Scientist: The target is an Rrf2 family transcriptional regulator from bacteria: MIRTHKKEQYALRAMLELAKKSGKGPTKISDIAAAQAIPIRFLEVILSQLKASGFVDSKRGFYGGYYLLRPPDQITVGDVLRFMQGDEDPAHRVSCMSKKECPFNCDCAFVPMWTKLNKAVFKIYDETSFQDLLNIERRRH

The starting minibinder is: QDLDDYRREYNKTSKRLYKQIEAAKASGGSEAEIEELKRQQAEAFQEYVRKKKEWMARQRAEEAAQ

Co-folded model of the target and the binder:
């Protein structure tokens, strides 16, 4: 039951495109959308959230656009996912249901298993930087 | 104490500083004021990165000792 929401998937893709363009000046939102197949309306919201996270900034004007504020080797997939989740506890992201919906208040025989699974999944996310993703992409193409 | 705590602390600080930056831009605040707030946000991020690296190093050391 490991699942990322579409908004989170698009946020990871937007971050990857900005990491690819790191040091090459701002990237226009339309170019990010085209390069990563992200609907422009989702991307507007996502970039606003990424600005609040301190990962991305924007520059106005003809030569403006979005750019990465931090080195790609210092931002991980886990960083972006946890920020995009807002106030939700990311340690419970891989579970059968939300704490609010669970009639057992997430205190049942399955909880130790879900806890172990979440830990393993987020270990992978936390160890994967955007520089790692760029390196993988380069080797595969 | 754990990585999620460090990340939550950073996210809270970063969001607060971002709101202050946007408010300063809206009120016609000086470029110097805005740049100082951006510097504080960058500093908060670097502190988070340092704490994350230390935490991950401790986890690896504990695993190696088992």
């Amino acid at each position: 039951m490991i699942r990322t929401h579409k908004k989170e998937q698009y946020a990871l893709r937007a971050m990857l495109e900005l990491a690819k363009k790191s040091g090459k000046g701002p990237t226009k939102i339309s170019d990010i959308a085209a390069a990563q197949a992200i609907p422009i309306r989702f991307l507007e919201v996502i970039l606003s959230q990424l600005k609040a996270s301190g990962f991305v900034d924007s520059k106005r004007g003809f030569y403006g656009g979005y750019y990465l504020l931090r080195p790609p080797d210092q931002i991980t997939v886990g960083d972006v996912l946890r920020f995009m989740q807002g106030d939700e506890d990311p340690a419970h992201r891989v579970s059968c249901m939300s704490k609010k919906e669970c009639p057992f208040n997430c205190d049942c025989a399955f909880v130790p298993m879900w806890t172990k699974l979440n830990k393993a999944v987020f270990k992978i996310y936390d160890e994967t930087s955007f520089q790692d993703l760029l390196n993988i992409e380069r080797r595969r193409h | 104490q754990d990585l999620d705590d460090y990340r939550r602390e950073y996210n809270k600080t970063s969001k607060r500083l971002y709101k202050q930056i946007e408010a300063a831009k809206a009120s016609g605040g000086s470029e110097a004021e805005i740049e100082e707030l951006k510097r504080q946000q960058a500093e908060a991020f670097q502190e988070y990165v340092r704490k994350k690296k230390e935490w991950m190093a401790r986890q690896r050391a504990e695993e190696a000792a088992q």

Colleague: All the structures and binding effects here are computed predictions; none is measured.

Scientist: Consider Y18->Q in the binder's first helix, where the tyrosine rests against target K51 and A52. Does it raise, lower, or preserve binding?

Colleague: Lowers it, in the prediction. Glutamine reaches the same residues, but a flexible chain may cover them less well than a ring. The starting design remains the parent sequence.

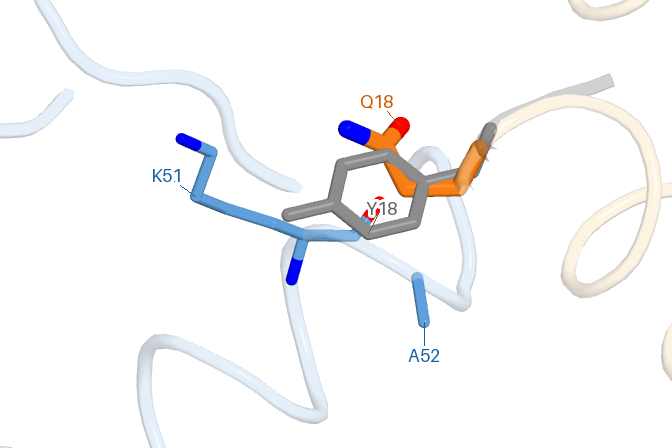
Y18->Q beside target K51 and A52, with the old side chain gray, the new one orange and target residues blue. These views use one predicted model apiece and draw its polar contacts as dashes; the text counts only contacts that most of the models share.

Scientist: Rate Y48->R in the second helix. The tyrosine packs against target D79 and hydrogen-bonds to it.

Colleague: Harmful to predicted binding. Arginine forms a salt bridge with D79, but binder K38 loses its bridge to target D57. Matching the charge apparently doesn't make up for removing the ring.

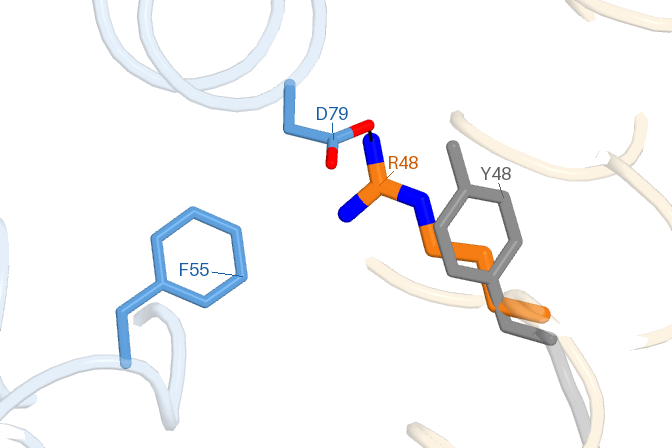
Y48->R with target F55 and D79.

Scientist: Binder F45, on the second helix, nestles against target F55, R70 and Q74. Would F45->I tighten or loosen the grip?

Colleague: Loosen it greatly, as modelled. Isoleucine touches target G54 and F55 but misses R70 and Q74, and binder Q46 loses its hydrogen bond to Q74. The site seems to need the ring's reach.

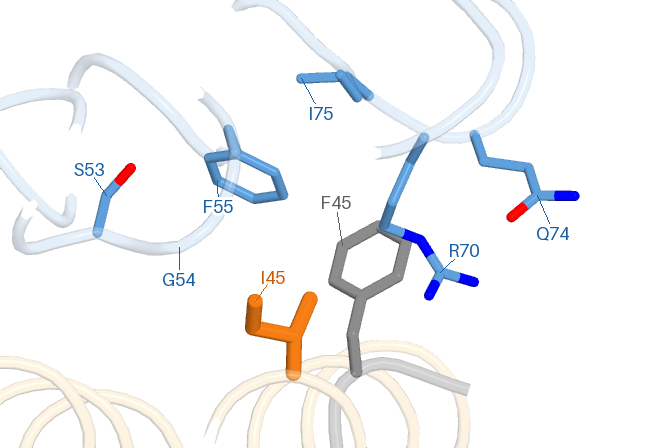
F45->I among target S53, G54, F55, R70, Q74 and I75.

Scientist: Consider F45->Y together with L3->F, whose first-helix leucine touches target D126. What happens to binding?

Colleague: It is predicted to fall sharply. Binder F3 adds contact with target R82, while Y45 keeps target F55 and R70 and hydrogen-bonds to the Q74 backbone. The hydroxyl may fit poorly, but either substitution could be responsible.

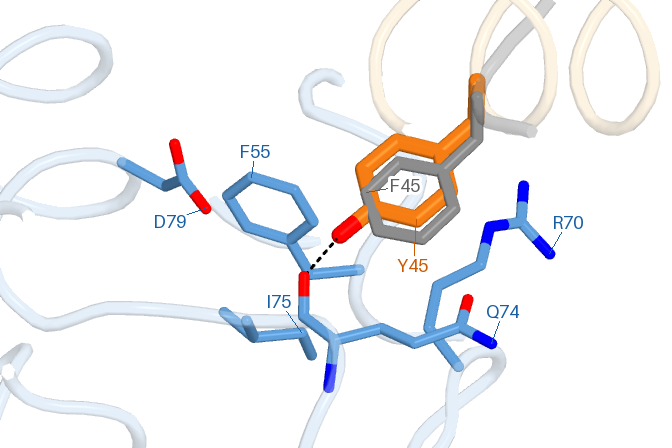
F45->Y with target F55, R70, Q74, I75 and D79.

Scientist: Rate Y10->P. This first-helix tyrosine hydrogen-bonds to the backbone of target S53.

Colleague: Harmful, the prediction says. Proline only grazes target F83, the binder shifts, and contacts including the salt bridge from binder D4 to target R82 disappear. Proline probably distorts the helix as well as removing the hydrogen bond.

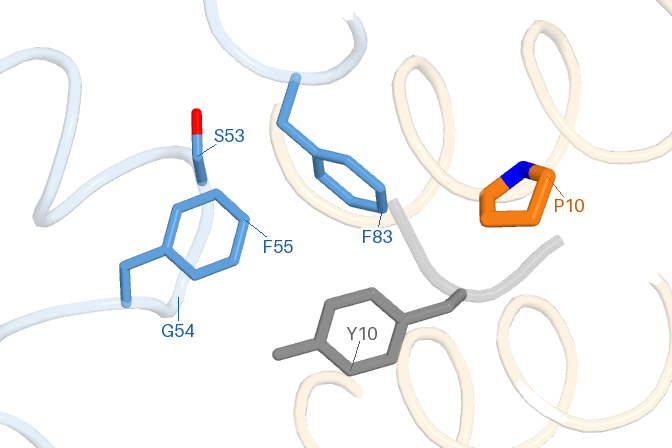
Y10->P near target S53, G54, F55 and F83.

Scientist: Would F45->L, replacing the ring against target F55, R70 and Q74, tighten or loosen the hold?

Colleague: Loosen it severely, by prediction. This candidate has no reliable placement on the target, so its contacts can't be read. Together with isoleucine, it suggests that hydrophobicity alone is insufficient here.

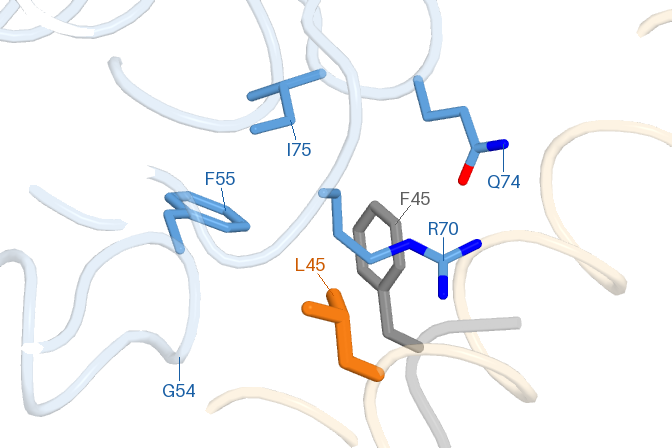
F45->L with target G54, F55, R70, Q74 and I75.

Scientist: Consider Q41->R on the second helix, where glutamine just brushes target K51, A52, G54, L69 and R70. Does binding change?

Colleague: Predicted binding stays about level, so the substitution isn't kept. Arginine hydrogen-bonds to the K51 and A52 backbones, perhaps offset by binder K38 losing its bridge to target D57.

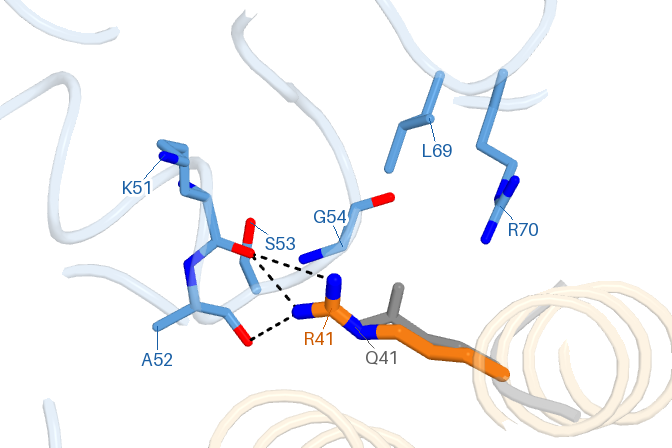
Q41->R beside target K51, A52, S53, G54, L69 and R70.

Scientist: Rate Y18->H, back at the tyrosine lying against target K51 and A52.

Colleague: Beneficial, as computed, and this candidate becomes the parent sequence. Histidine touches the same pair, so the contacts don't explain the gain. Given glutamine's result, a compact ring may suit this spot.

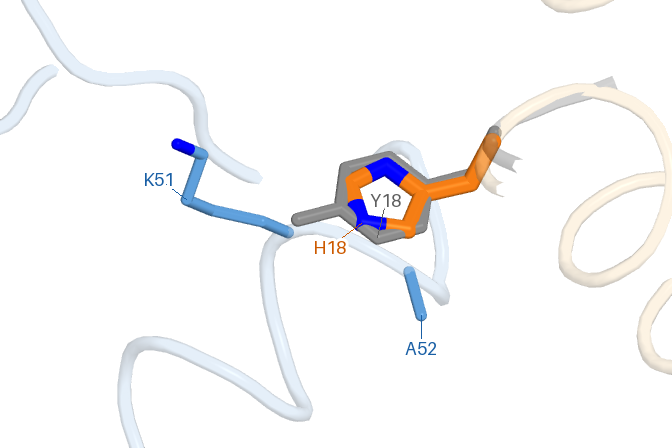
Y18->H with target K51 and A52.

Scientist: Binder K52, on the second helix, forms a salt bridge with target D79. Would K52->R tighten or loosen the grip?

Colleague: Neither, in the prediction, so lysine stays. Arginine keeps the bridge, touches target T76 and hydrogen-bonds to the backbone of target Q74. The shared positive charge may be what matters.

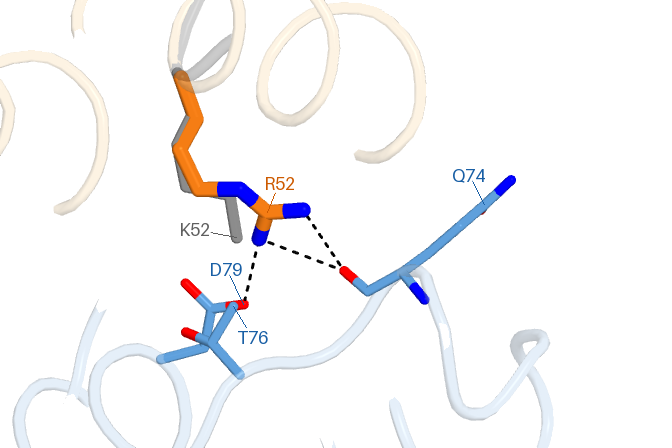
K52->R with target Q74, T76 and D79.

Scientist: Consider D4->F with F45->I. The first-helix aspartate pairs with target R82, and the phenylalanine meets target F55, R70 and Q74. Does binding rise or fall?

Colleague: It is expected to fall steeply, and no dependable bound arrangement emerges. F45->I is very damaging alone, making it the likelier cause.

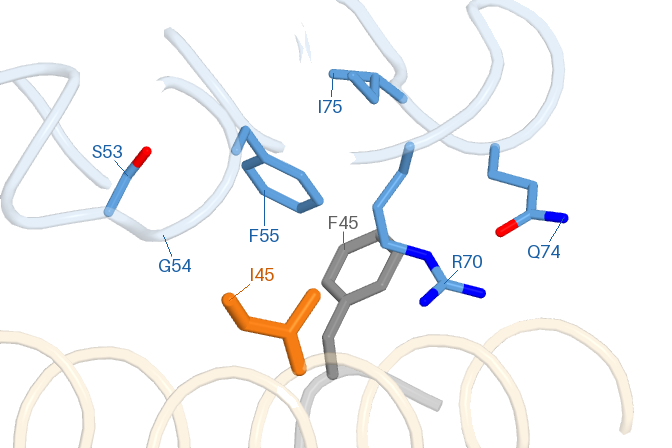
F45->I near target S53, G54, F55, R70, Q74 and I75.

Scientist: Rate Q46->S plus Y48->R. These second-helix residues hydrogen-bond to target Q74 and D79, respectively.

Colleague: Very harmful to modelled binding. Serine makes no lasting contact, and arginine bridges to D79 without the tyrosine's packing. The drop is larger than for Y48->R alone, hinting that the Q74 bond matters, though the parent sequence differs.

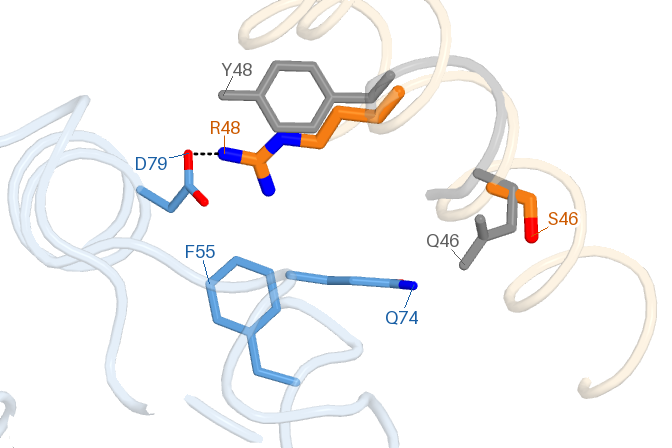
Q46->S and Y48->R with target F55, Q74 and D79.

Scientist: With binder H18 in place, glutamine 41 skims target K51, A52, G54 and R70. Would Q41->R now tighten or loosen the hold?

Colleague: Again neither, as predicted, and glutamine stays. Arginine touches target G54 and pairs with target D57, but binder K38 loses that partner. This looks like trading one bridge for another, while placing positive charge near target R70.

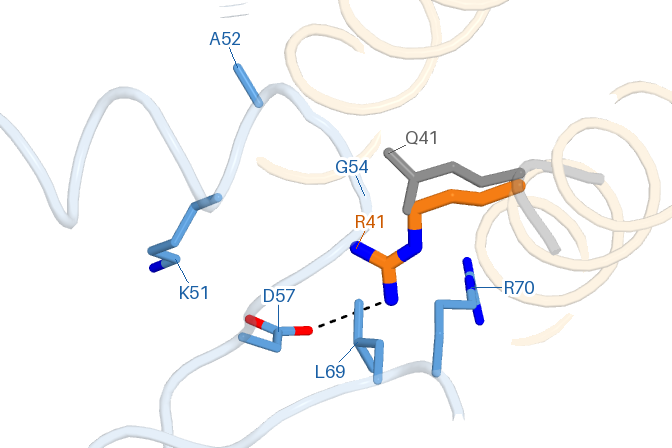
Q41->R among target K51, A52, G54, D57, L69 and R70.

Scientist: Consider N11->L, where the first-helix asparagine leans on target F83. Does it raise, lower, or preserve binding?

Colleague: Lowers it, as computed. Leucine touches target S53 and F83, while binder R7 and Y10 gain contact with F83 and binder K15 loses it. That rearrangement may be unfavorable, but the contacts offer no clear explanation.

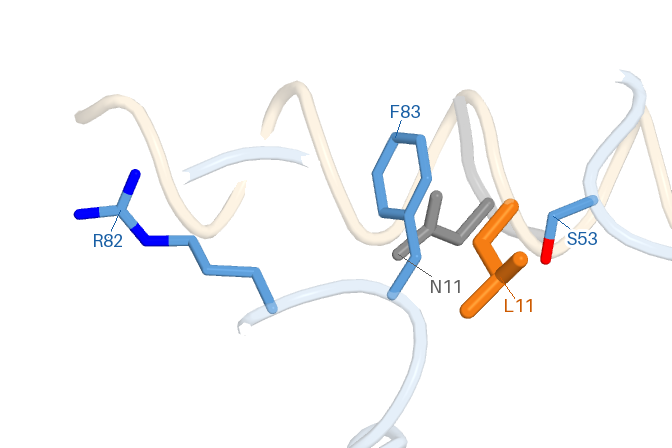
N11->L with target S53, R82 and F83.

Scientist: Rate A42->Y. This second-helix alanine has only glancing contact with target R70.

Colleague: Strongly harmful, by prediction. Tyrosine lies against R70, but binder S14 loses its hydrogen bond to the backbone of target G54. The added bulk may keep the binder from seating properly.

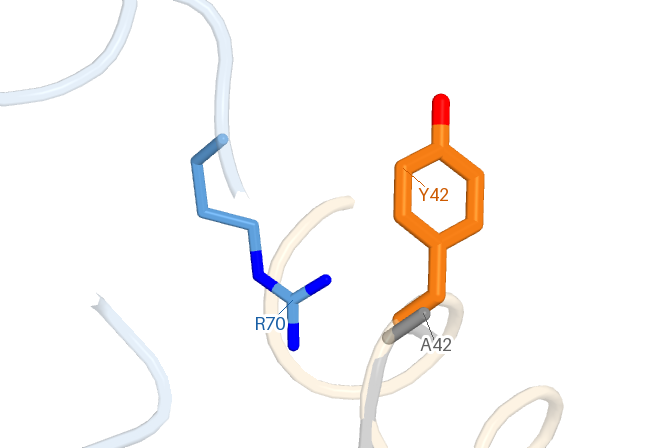
A42->Y beside target R70.

Scientist: Would K38->N tighten or loosen the grip? This is the second-helix lysine paired with target D57.

Colleague: Loosen it, as modelled. Asparagine has no stable target contact, probably because it is shorter and uncharged. Binder R7 also loses a salt bridge to target D79, while gaining a hydrogen bond to the target's G86 backbone.

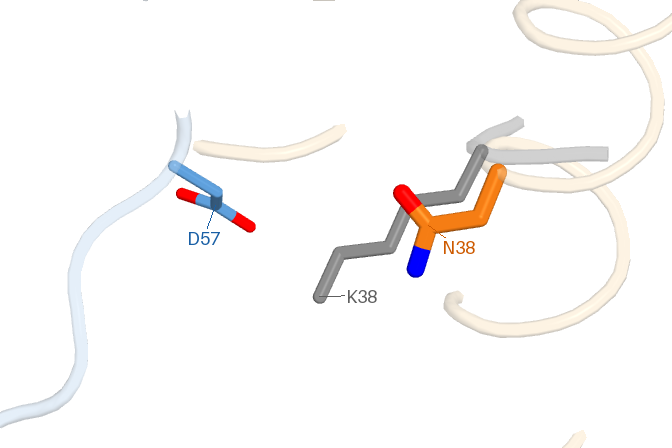
K38->N with target D57.

Scientist: Consider A26->E, at a first-helix position with no persistent target contact. Does it alter binding?

Colleague: Predicted binding is roughly preserved, and the parent sequence stands. Glutamate doesn't engage the target either. Binder E63 loses a salt bridge to target K123, apparently at little cost.

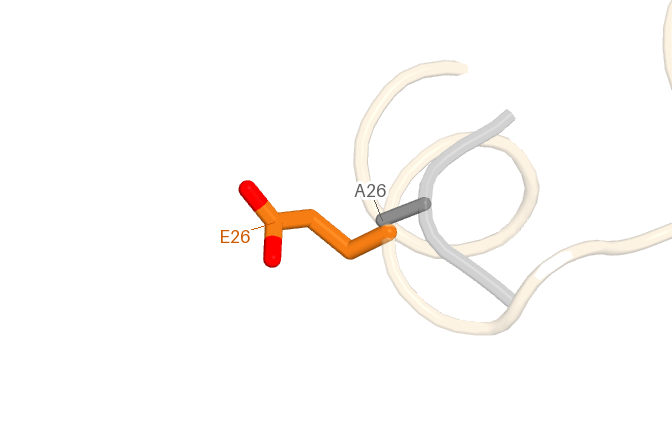
A26->E, with no target residue close enough to draw.

Scientist: Rate D4->F with E47->D. The aspartate packs and pairs with target R82, while the second-helix glutamate has no regular target partner.

Colleague: Beneficial in the prediction, and both enter the parent sequence. Binder F4 settles against target P90, while D47 stays unengaged. Binder Y10 and M56 gain contacts with target F55 and D126, respectively. A ring against proline is a plausible reason, but neither substitution appears alone.

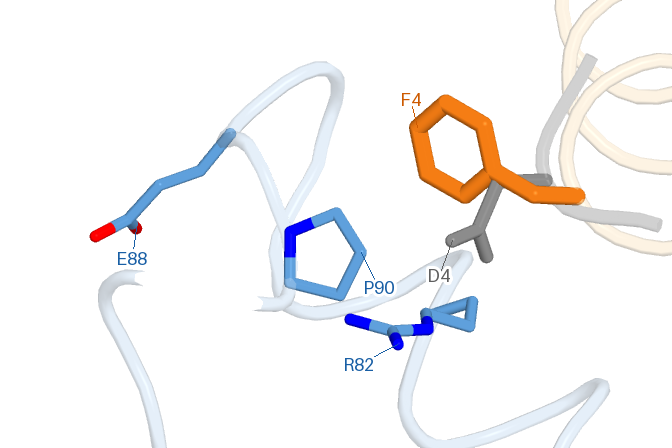
D4->F near target R82, E88 and P90.

Scientist: Would N11->F, replacing the asparagine against target F83, tighten or loosen the hold?

Colleague: Tighten it, as predicted, so it is carried forward. Phenylalanine spans target F55, R82 and F83, although binder Y10 gives up F55. Since leucine does worse here, the benefit probably comes from a broad, flat ring meeting the target's aromatic residues.

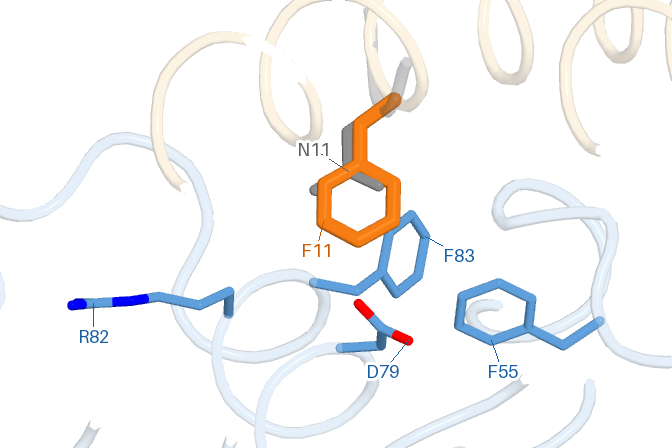
N11->F with target F55, D79, R82 and F83.

Scientist: Which candidate is best overall?

Colleague: The one combining D4->F, N11->F, Y18->H and E47->D. It is predicted to bind far better than the starting design, with a confidently modelled interface: QDLFDYRREYFKTSKRLHKQIEAAKASGGSEAEIEELKRQQAEAFQDYVRKKKEWMARQRAEEAAQ

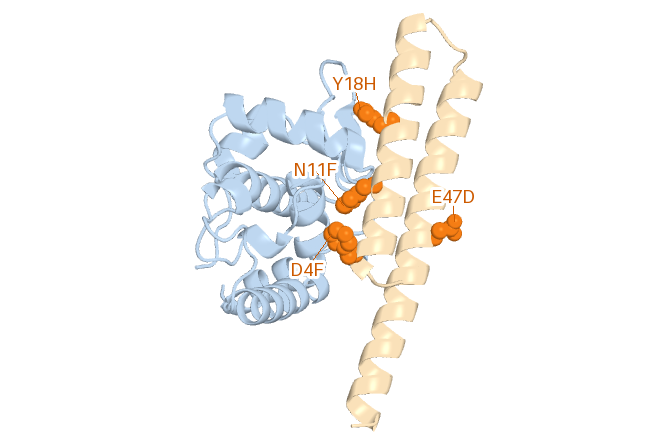
The final complex, with the target pale blue, the binder pale orange and side chains that differ from the start as orange spheres.

Scientist: What does this target want from a binder?

Colleague: The predictions favor rings around target F55: phenylalanine at binder position 45, also meeting target R70 and Q74, and at 11, also meeting target R82 and F83. They prefer histidine at 18 against target K51 and A52, and tyrosine at 48 against target D79. Phenylalanine at 4, beside target P90, is supported only together with E47->D.

Around these, they favor keeping the polar links: positive side chains at 38 and 52 for target D57 and D79, probably glutamine at 46 for target Q74, and hydrogen bonds from binder Y10 and S14 to the target backbone around S53.

They argue against leucine or isoleucine at 45, leucine at 11, glutamine at 18, proline at 10, arginine at 48 and a bulky ring at 42. Extra contacts alone bring no assured gain, especially when an existing one is lost in exchange.